Q: The target is the gene 61 protein of a Mycobacterium phage: MRRVLITGSRVWKDRTTVWDALADELHRSPYGLVVVHGGARGADDIADRWAWGMRQEGFNVTPELHRADWEWHGKKAGVLRNIEMVRAGADVCLAFPLGRSVGTRHCMREAQKAGIPVINFGDKP

The starting nanobody, numbered sequentially along its chain, is: QVQLQESGGGLVQAGGSLRLSCTTSGRTSSVIAISWFRQAPGEEREFVGAIRWFNGITDYADSVKGRFTISRDNAKNTFYLQMNSLKTEDTAVYYCAAKVLSFDDPGETYYYWGQGTQVTVSS

A: Structures and binding effects here are all computed predictions, not measurements.

Q: Would I regret ordering the binder mutant F54Y?

A: Probably; predicted binding gets worse. In CDR2, both Phe54 and tyrosine lie against target Ala23, Leu26, His27, Met54 and Phe59. The added hydroxyl may suit this largely hydrophobic patch poorly. The starting design remains the reference.

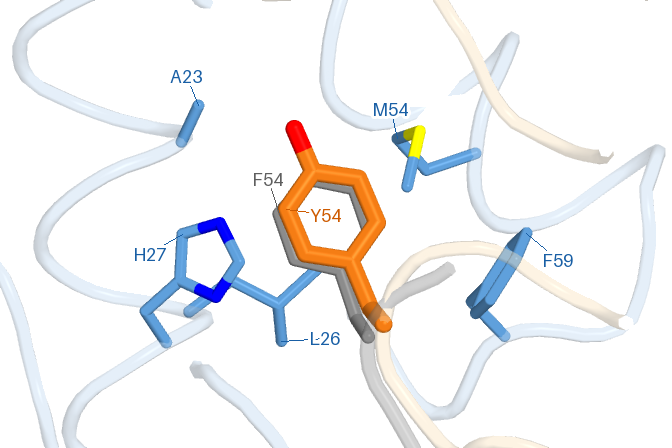
F54Y, with the old side chain gray, the new one orange, and target Ala23, Leu26, His27, Met54 and Phe59 blue. The close-ups each come from a single predicted structure, whose polar contacts are dashed; the text counts only contacts that most of the models share.

Q: What does F103L do to affinity?

A: It lowers predicted affinity sharply. Phe103 in CDR3 rests against target Arg15, Trp19, Ile46 and Arg49. The leucine mutant cannot be placed reliably, so its contacts are unknown.

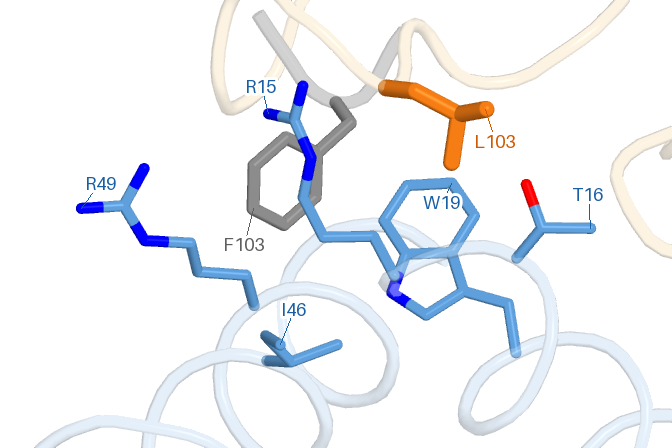
F103L beside target Arg15, Trp19, Ile46 and Arg49.

Q: Should S29Y be avoided?

A: Not necessarily; it is predicted to be neutral. This CDR1 replacement trades a hydrogen bond to target Asp20 for one to Thr16 and reaches Trp19, while binder Arg27 loses touch with Thr16. The changes may cancel, and Ser29 stays.

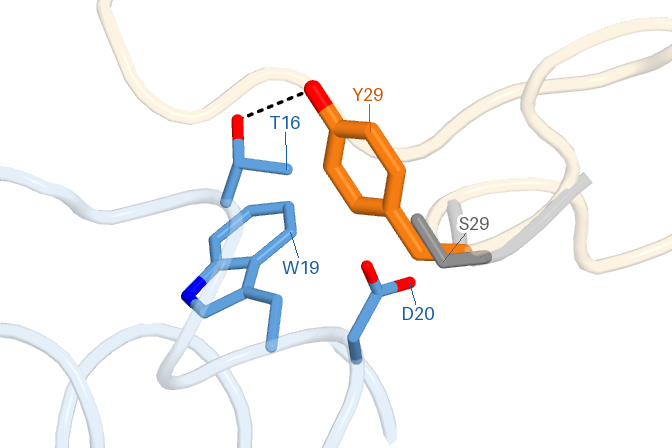
S29Y beside target Thr16, Trp19 and Asp20.

Q: Is P106Y tolerated without loss of affinity?

A: Not quite; a slight loss is predicted. Pro106 in CDR3 only grazes target Arg49, and tyrosine merely brushes Arg49 and Gln56. The loop may give up proline's rigidity for little return.

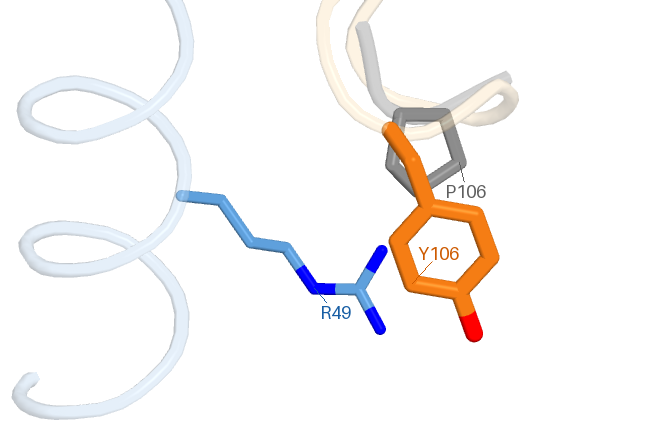
P106Y beside target Arg49.

Q: What is the expected affinity change for F103P?

A: A slight decrease. Proline keeps target Trp19 and makes a backbone hydrogen bond to Arg15, but gives up Ile46 and Arg49. Binder Pro106 picks up Arg49, while binder Phe54 loses target His27. The new contacts may explain why proline fares better than leucine.

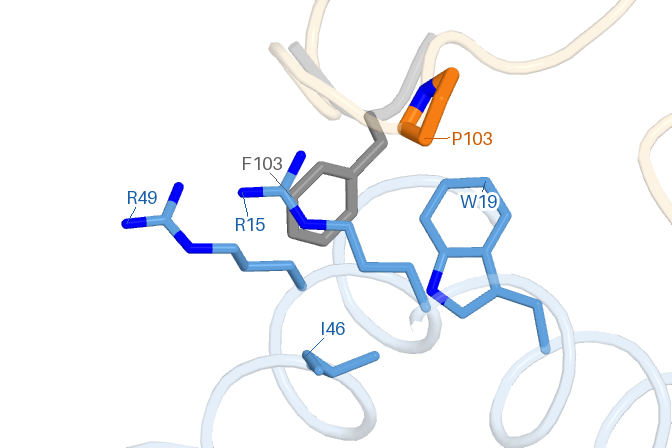
F103P beside target Arg15, Trp19, Ile46 and Arg49.

Q: Is R27N a mutant I'd regret ordering?

A: Probably; modelled binding weakens. Arg27 in CDR1 lies against target Thr16 and forms a salt bridge with Asp20, whereas the shorter, neutral asparagine hardly reaches Thr16. Binder Ser29 also loses its hydrogen bond to Asp20, and binder Leu101 its contact with target Met54.

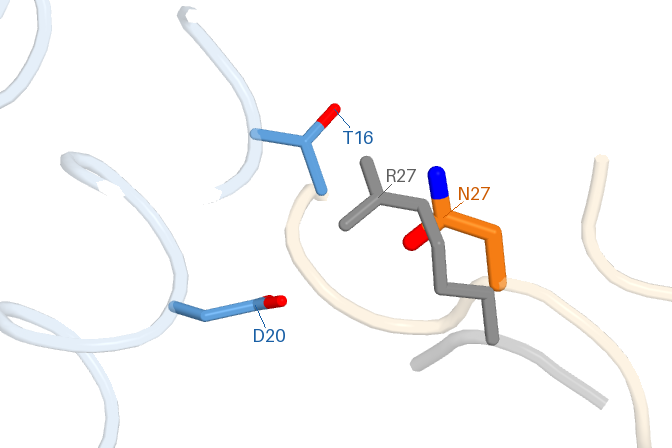
R27N beside target Thr16 and Asp20.

Q: What does D105N do to affinity?

A: Nothing meaningful; predicted affinity holds steady. Neither residue at this CDR3 position engages the target consistently. Binder Arg27 leaves target Thr16 and nears the like-charged Arg15, and binder Phe54 loses target His27, at no evident cost. Asp105 stays.

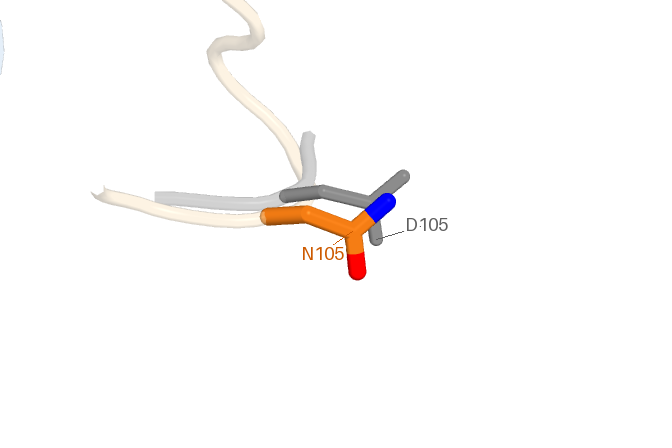
D105N, with no target residue near enough to show.

Q: Should L101V be avoided?

A: Yes, predicted binding drops steeply. Leu101 in CDR3 nestles against target Trp19, Gly53 and Met54. The shorter valine may fail to span them, though its modelled placement is too uncertain to tell.

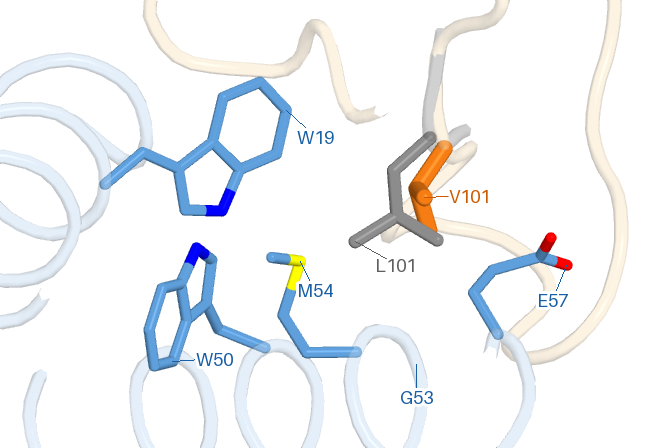
L101V beside target Trp19, Gly53 and Met54.

Q: Is R52K tolerated without loss of affinity?

A: Yes, and predicted affinity even improves, so this mutant becomes the reference. Both side chains at this CDR2 position hydrogen-bond to the backbone of target Glu57 and lean on Phe59, so the contacts don't explain the gain.

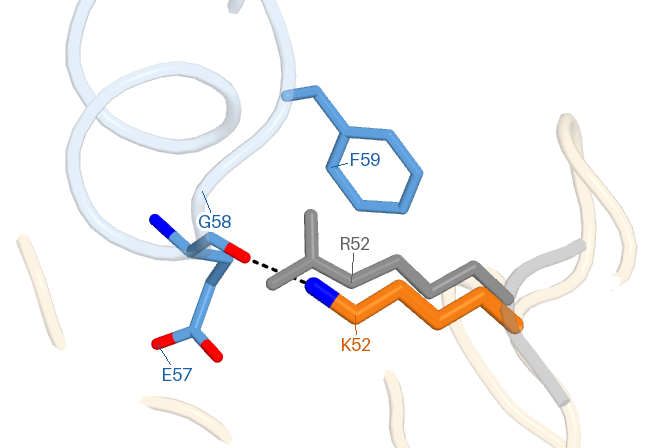
R52K beside target Glu57, Gly58 and Phe59.

Q: What is the expected affinity change for F103Y?

A: None to speak of. Tyrosine preserves the contacts with target Arg15, Trp19, Ile46 and Arg49, including this reference's backbone hydrogen bond to Arg49, although binder Leu101 loses target Trp50. The site seems to have room for a hydroxyl, but Phe103 stays.

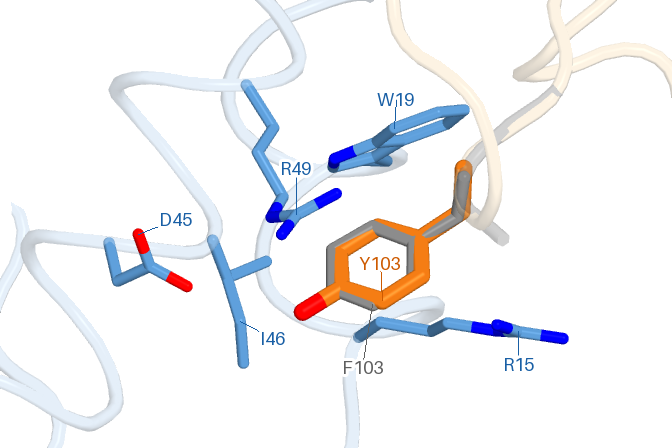
F103Y beside target Arg15, Trp19, Ile46 and Arg49.

Q: Would I regret ordering I32V?

A: No, it improves predicted binding and joins R52K in the reference. Like isoleucine, valine at this CDR1 position touches target Met54, Glu57 and Phe59. The smaller side chain may fit more comfortably, but the contacts show no difference.

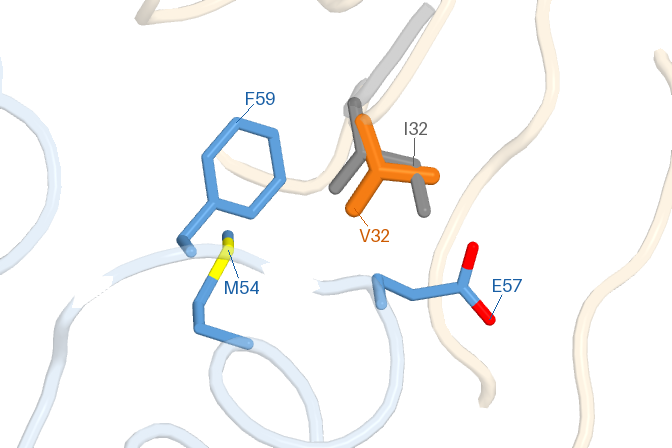
I32V beside target Met54, Glu57 and Phe59.

Q: What does N55G do to affinity?

A: Computed affinity hardly moves, so Asn55 stays. Glycine removes this CDR2 residue's contact with target Phe59, and the binder loses its Arg27 salt bridge and Lys52 hydrogen bond. Perhaps in compensation, binder Arg27 and Gly107 gain hydrogen bonds to target Thr16 and Gln56 respectively, and binder Ser29 meets target Trp19.

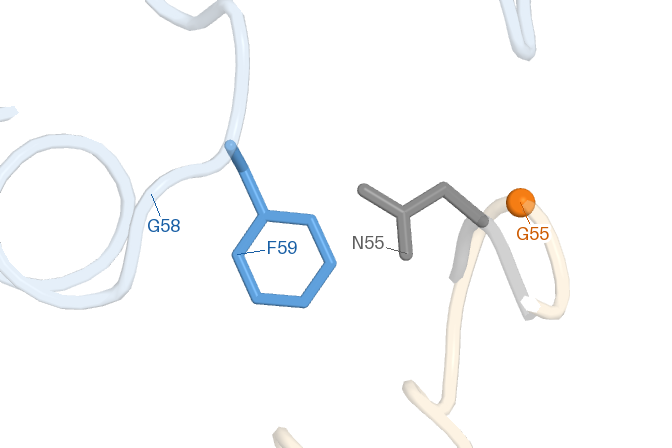
N55G beside target Gly58 and Phe59.

Q: Should F103Y be avoided with Val32 in place?

A: Not necessarily; it is again neutral in the predictions. Here both rings rest on target Arg15 and Trp19. Tyrosine adds hydrogen bonds with Arg15 and Arg49, and binder Ser29 reaches Trp19, without evident benefit. The reference is unchanged.

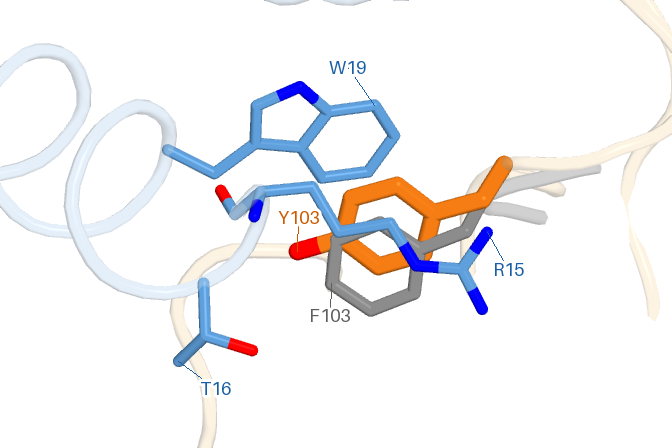
F103Y beside target Arg15, Thr16 and Trp19.

Q: Is V32F tolerated without loss of affinity?

A: No, a large loss is predicted. Phenylalanine keeps valine's partners and adds target Gly53, and binder Pro106 gains target Arg49. However, binder Leu101 loses Gly53, Asn55 loses target Phe59, and Arg27 loses its salt bridge to target Asp20. The bulky ring probably crowds its neighbours.

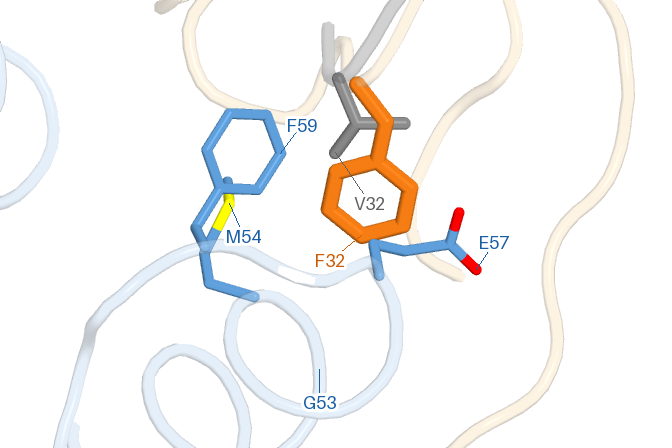
V32F beside target Gly53, Met54, Glu57 and Phe59.

Q: What is the expected affinity change for S30G?

A: An increase, and the replacement enters the reference. Ser30 in CDR1 sits against target Trp19, which glycine only skims. Reduced contact doesn't explain a gain, though glycine may let the loop relax.

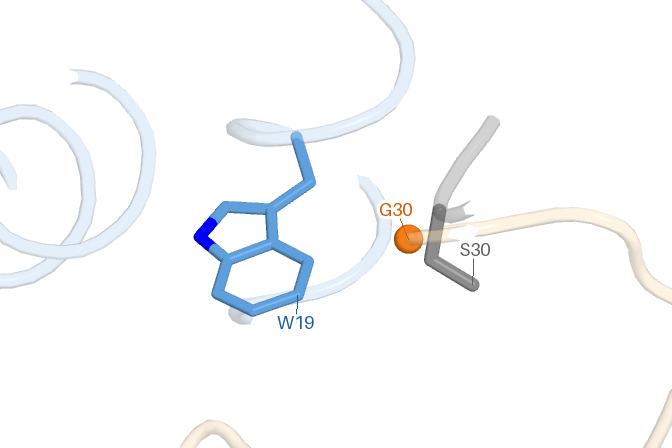
S30G beside target Trp19.

Q: Is S102W something I'd regret ordering?

A: Probably a little; predicted binding is slightly worse. Tryptophan at this CDR3 position, like serine, scarcely meets target Trp19, so its bulk seems wasted. Binder Pro106 gains target Arg49, which leaves the dip unexplained.

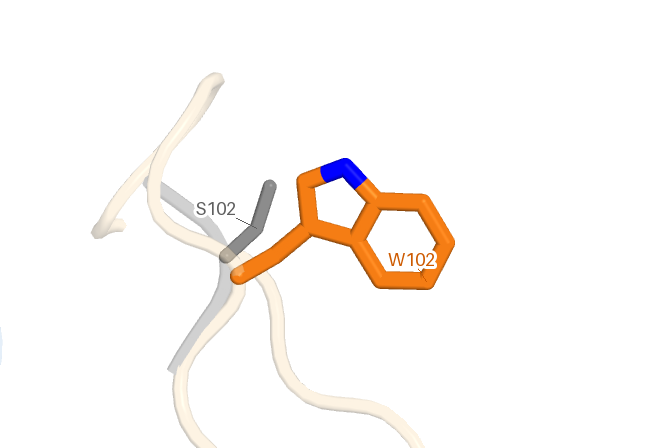
S102W, with no target residue near enough to show.

Q: What does F103P do to the current reference's affinity?

A: It lowers predicted affinity, this time plainly. Proline holds target Arg15, adding a backbone hydrogen bond, but loses Trp19, Ile46 and Arg49. Binder Pro106 picks up Arg49 and Leu101 trades target Met54 for Trp50. That apparently cannot offset the missing ring, especially as binder Asp104 loses its salt bridge to Arg15 and binder Arg27 leaves target Thr16.

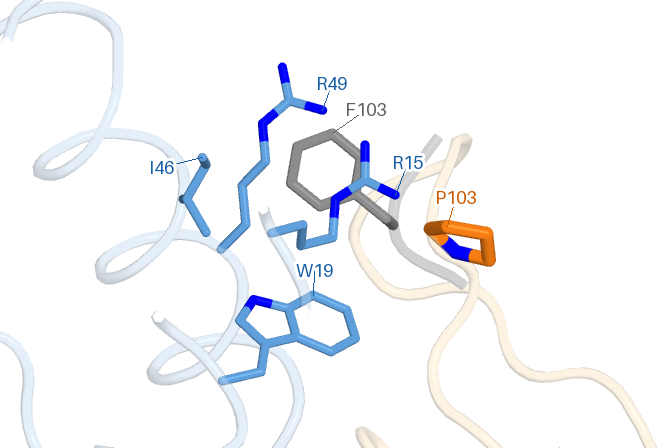
F103P beside target Arg15, Trp19, Ile46 and Arg49.

Q: Should K99H be avoided?

A: Yes, modelled binding drops. Lys99 in CDR3 forms a salt bridge with target Glu57. Histidine, shorter and mostly uncharged, hardly reaches that glutamate, and binder Thr109 loses contact with it too.

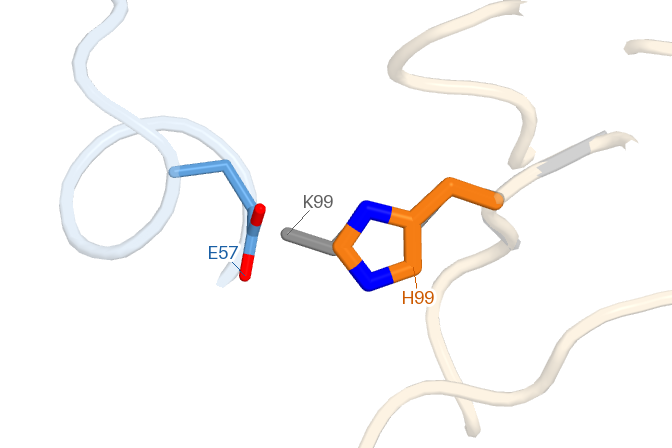
K99H beside target Glu57.

Q: Is F54Y tolerated in the current reference?

A: No, predicted affinity falls again. Tyrosine loses target Ala23 while keeping Leu26, His27, Met54 and Phe59. Binder Ser29 and Leu101 gain contacts with target Trp50, apparently too little to pay for a hydroxyl in a nonpolar patch.

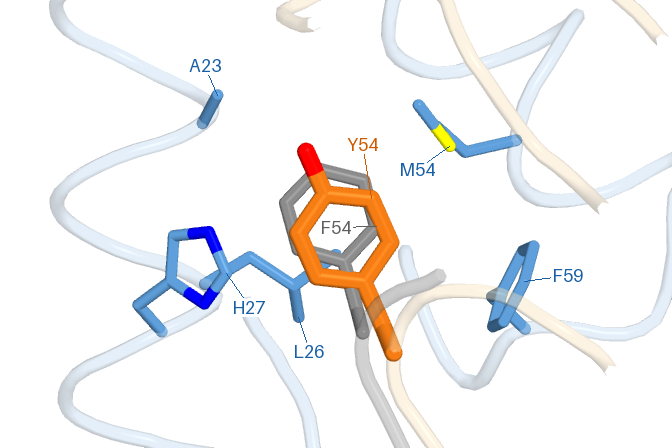
F54Y beside target Ala23, Leu26, His27, Met54 and Phe59.

Q: Which design comes out best overall?

A: The one carrying R52K, I32V and S30G, which has a confidently modelled interface and is predicted to bind far better than the start: QVQLQESGGGLVQAGGSLRLSCTTSGRTSGVVAISWFRQAPGEEREFVGAIKWFNGITDYADSVKGRFTISRDNAKNTFYLQMNSLKTEDTAVYYCAAKVLSFDDPGETYYYWGQGTQVTVSS

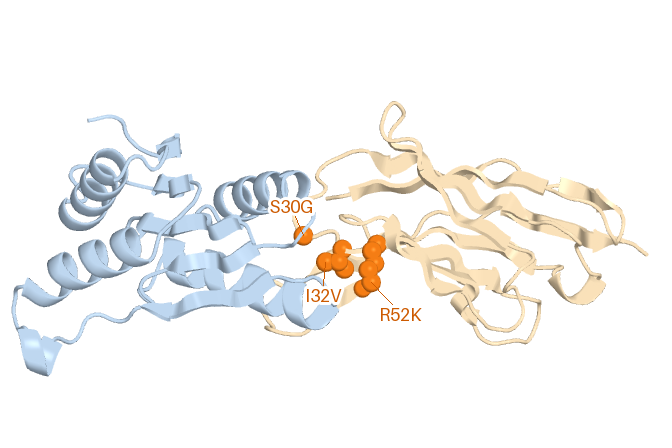
The final complex, with the target pale blue, the binder pale orange and the changed side chains as orange spheres.

Q: What does this target want from a binder?

A: The predictions favor three hydrophobic anchors on the binder: Phe54 against the patch around target Leu26 and Phe59, Leu101 across target Trp19, Gly53 and Met54, and phenylalanine or tyrosine at 103 against target Arg15 and Trp19. They also favor long, positive side chains, with Lys99 pairing with target Glu57, Lys52 reaching that glutamate's backbone, and Arg27 by target Thr16, although its salt bridge to Asp20 is absent from the final model. In CDR1, they prefer the small Gly30 and Val32.

They disfavor, above all, a bulky ring at binder position 32, valine at 101 and leucine at 103, followed by a hydroxyl at 54, proline at 103, and shorter, uncharged residues at 27 or 99. Large aromatics at the peripheral positions 102 and 106 carry a slight predicted cost.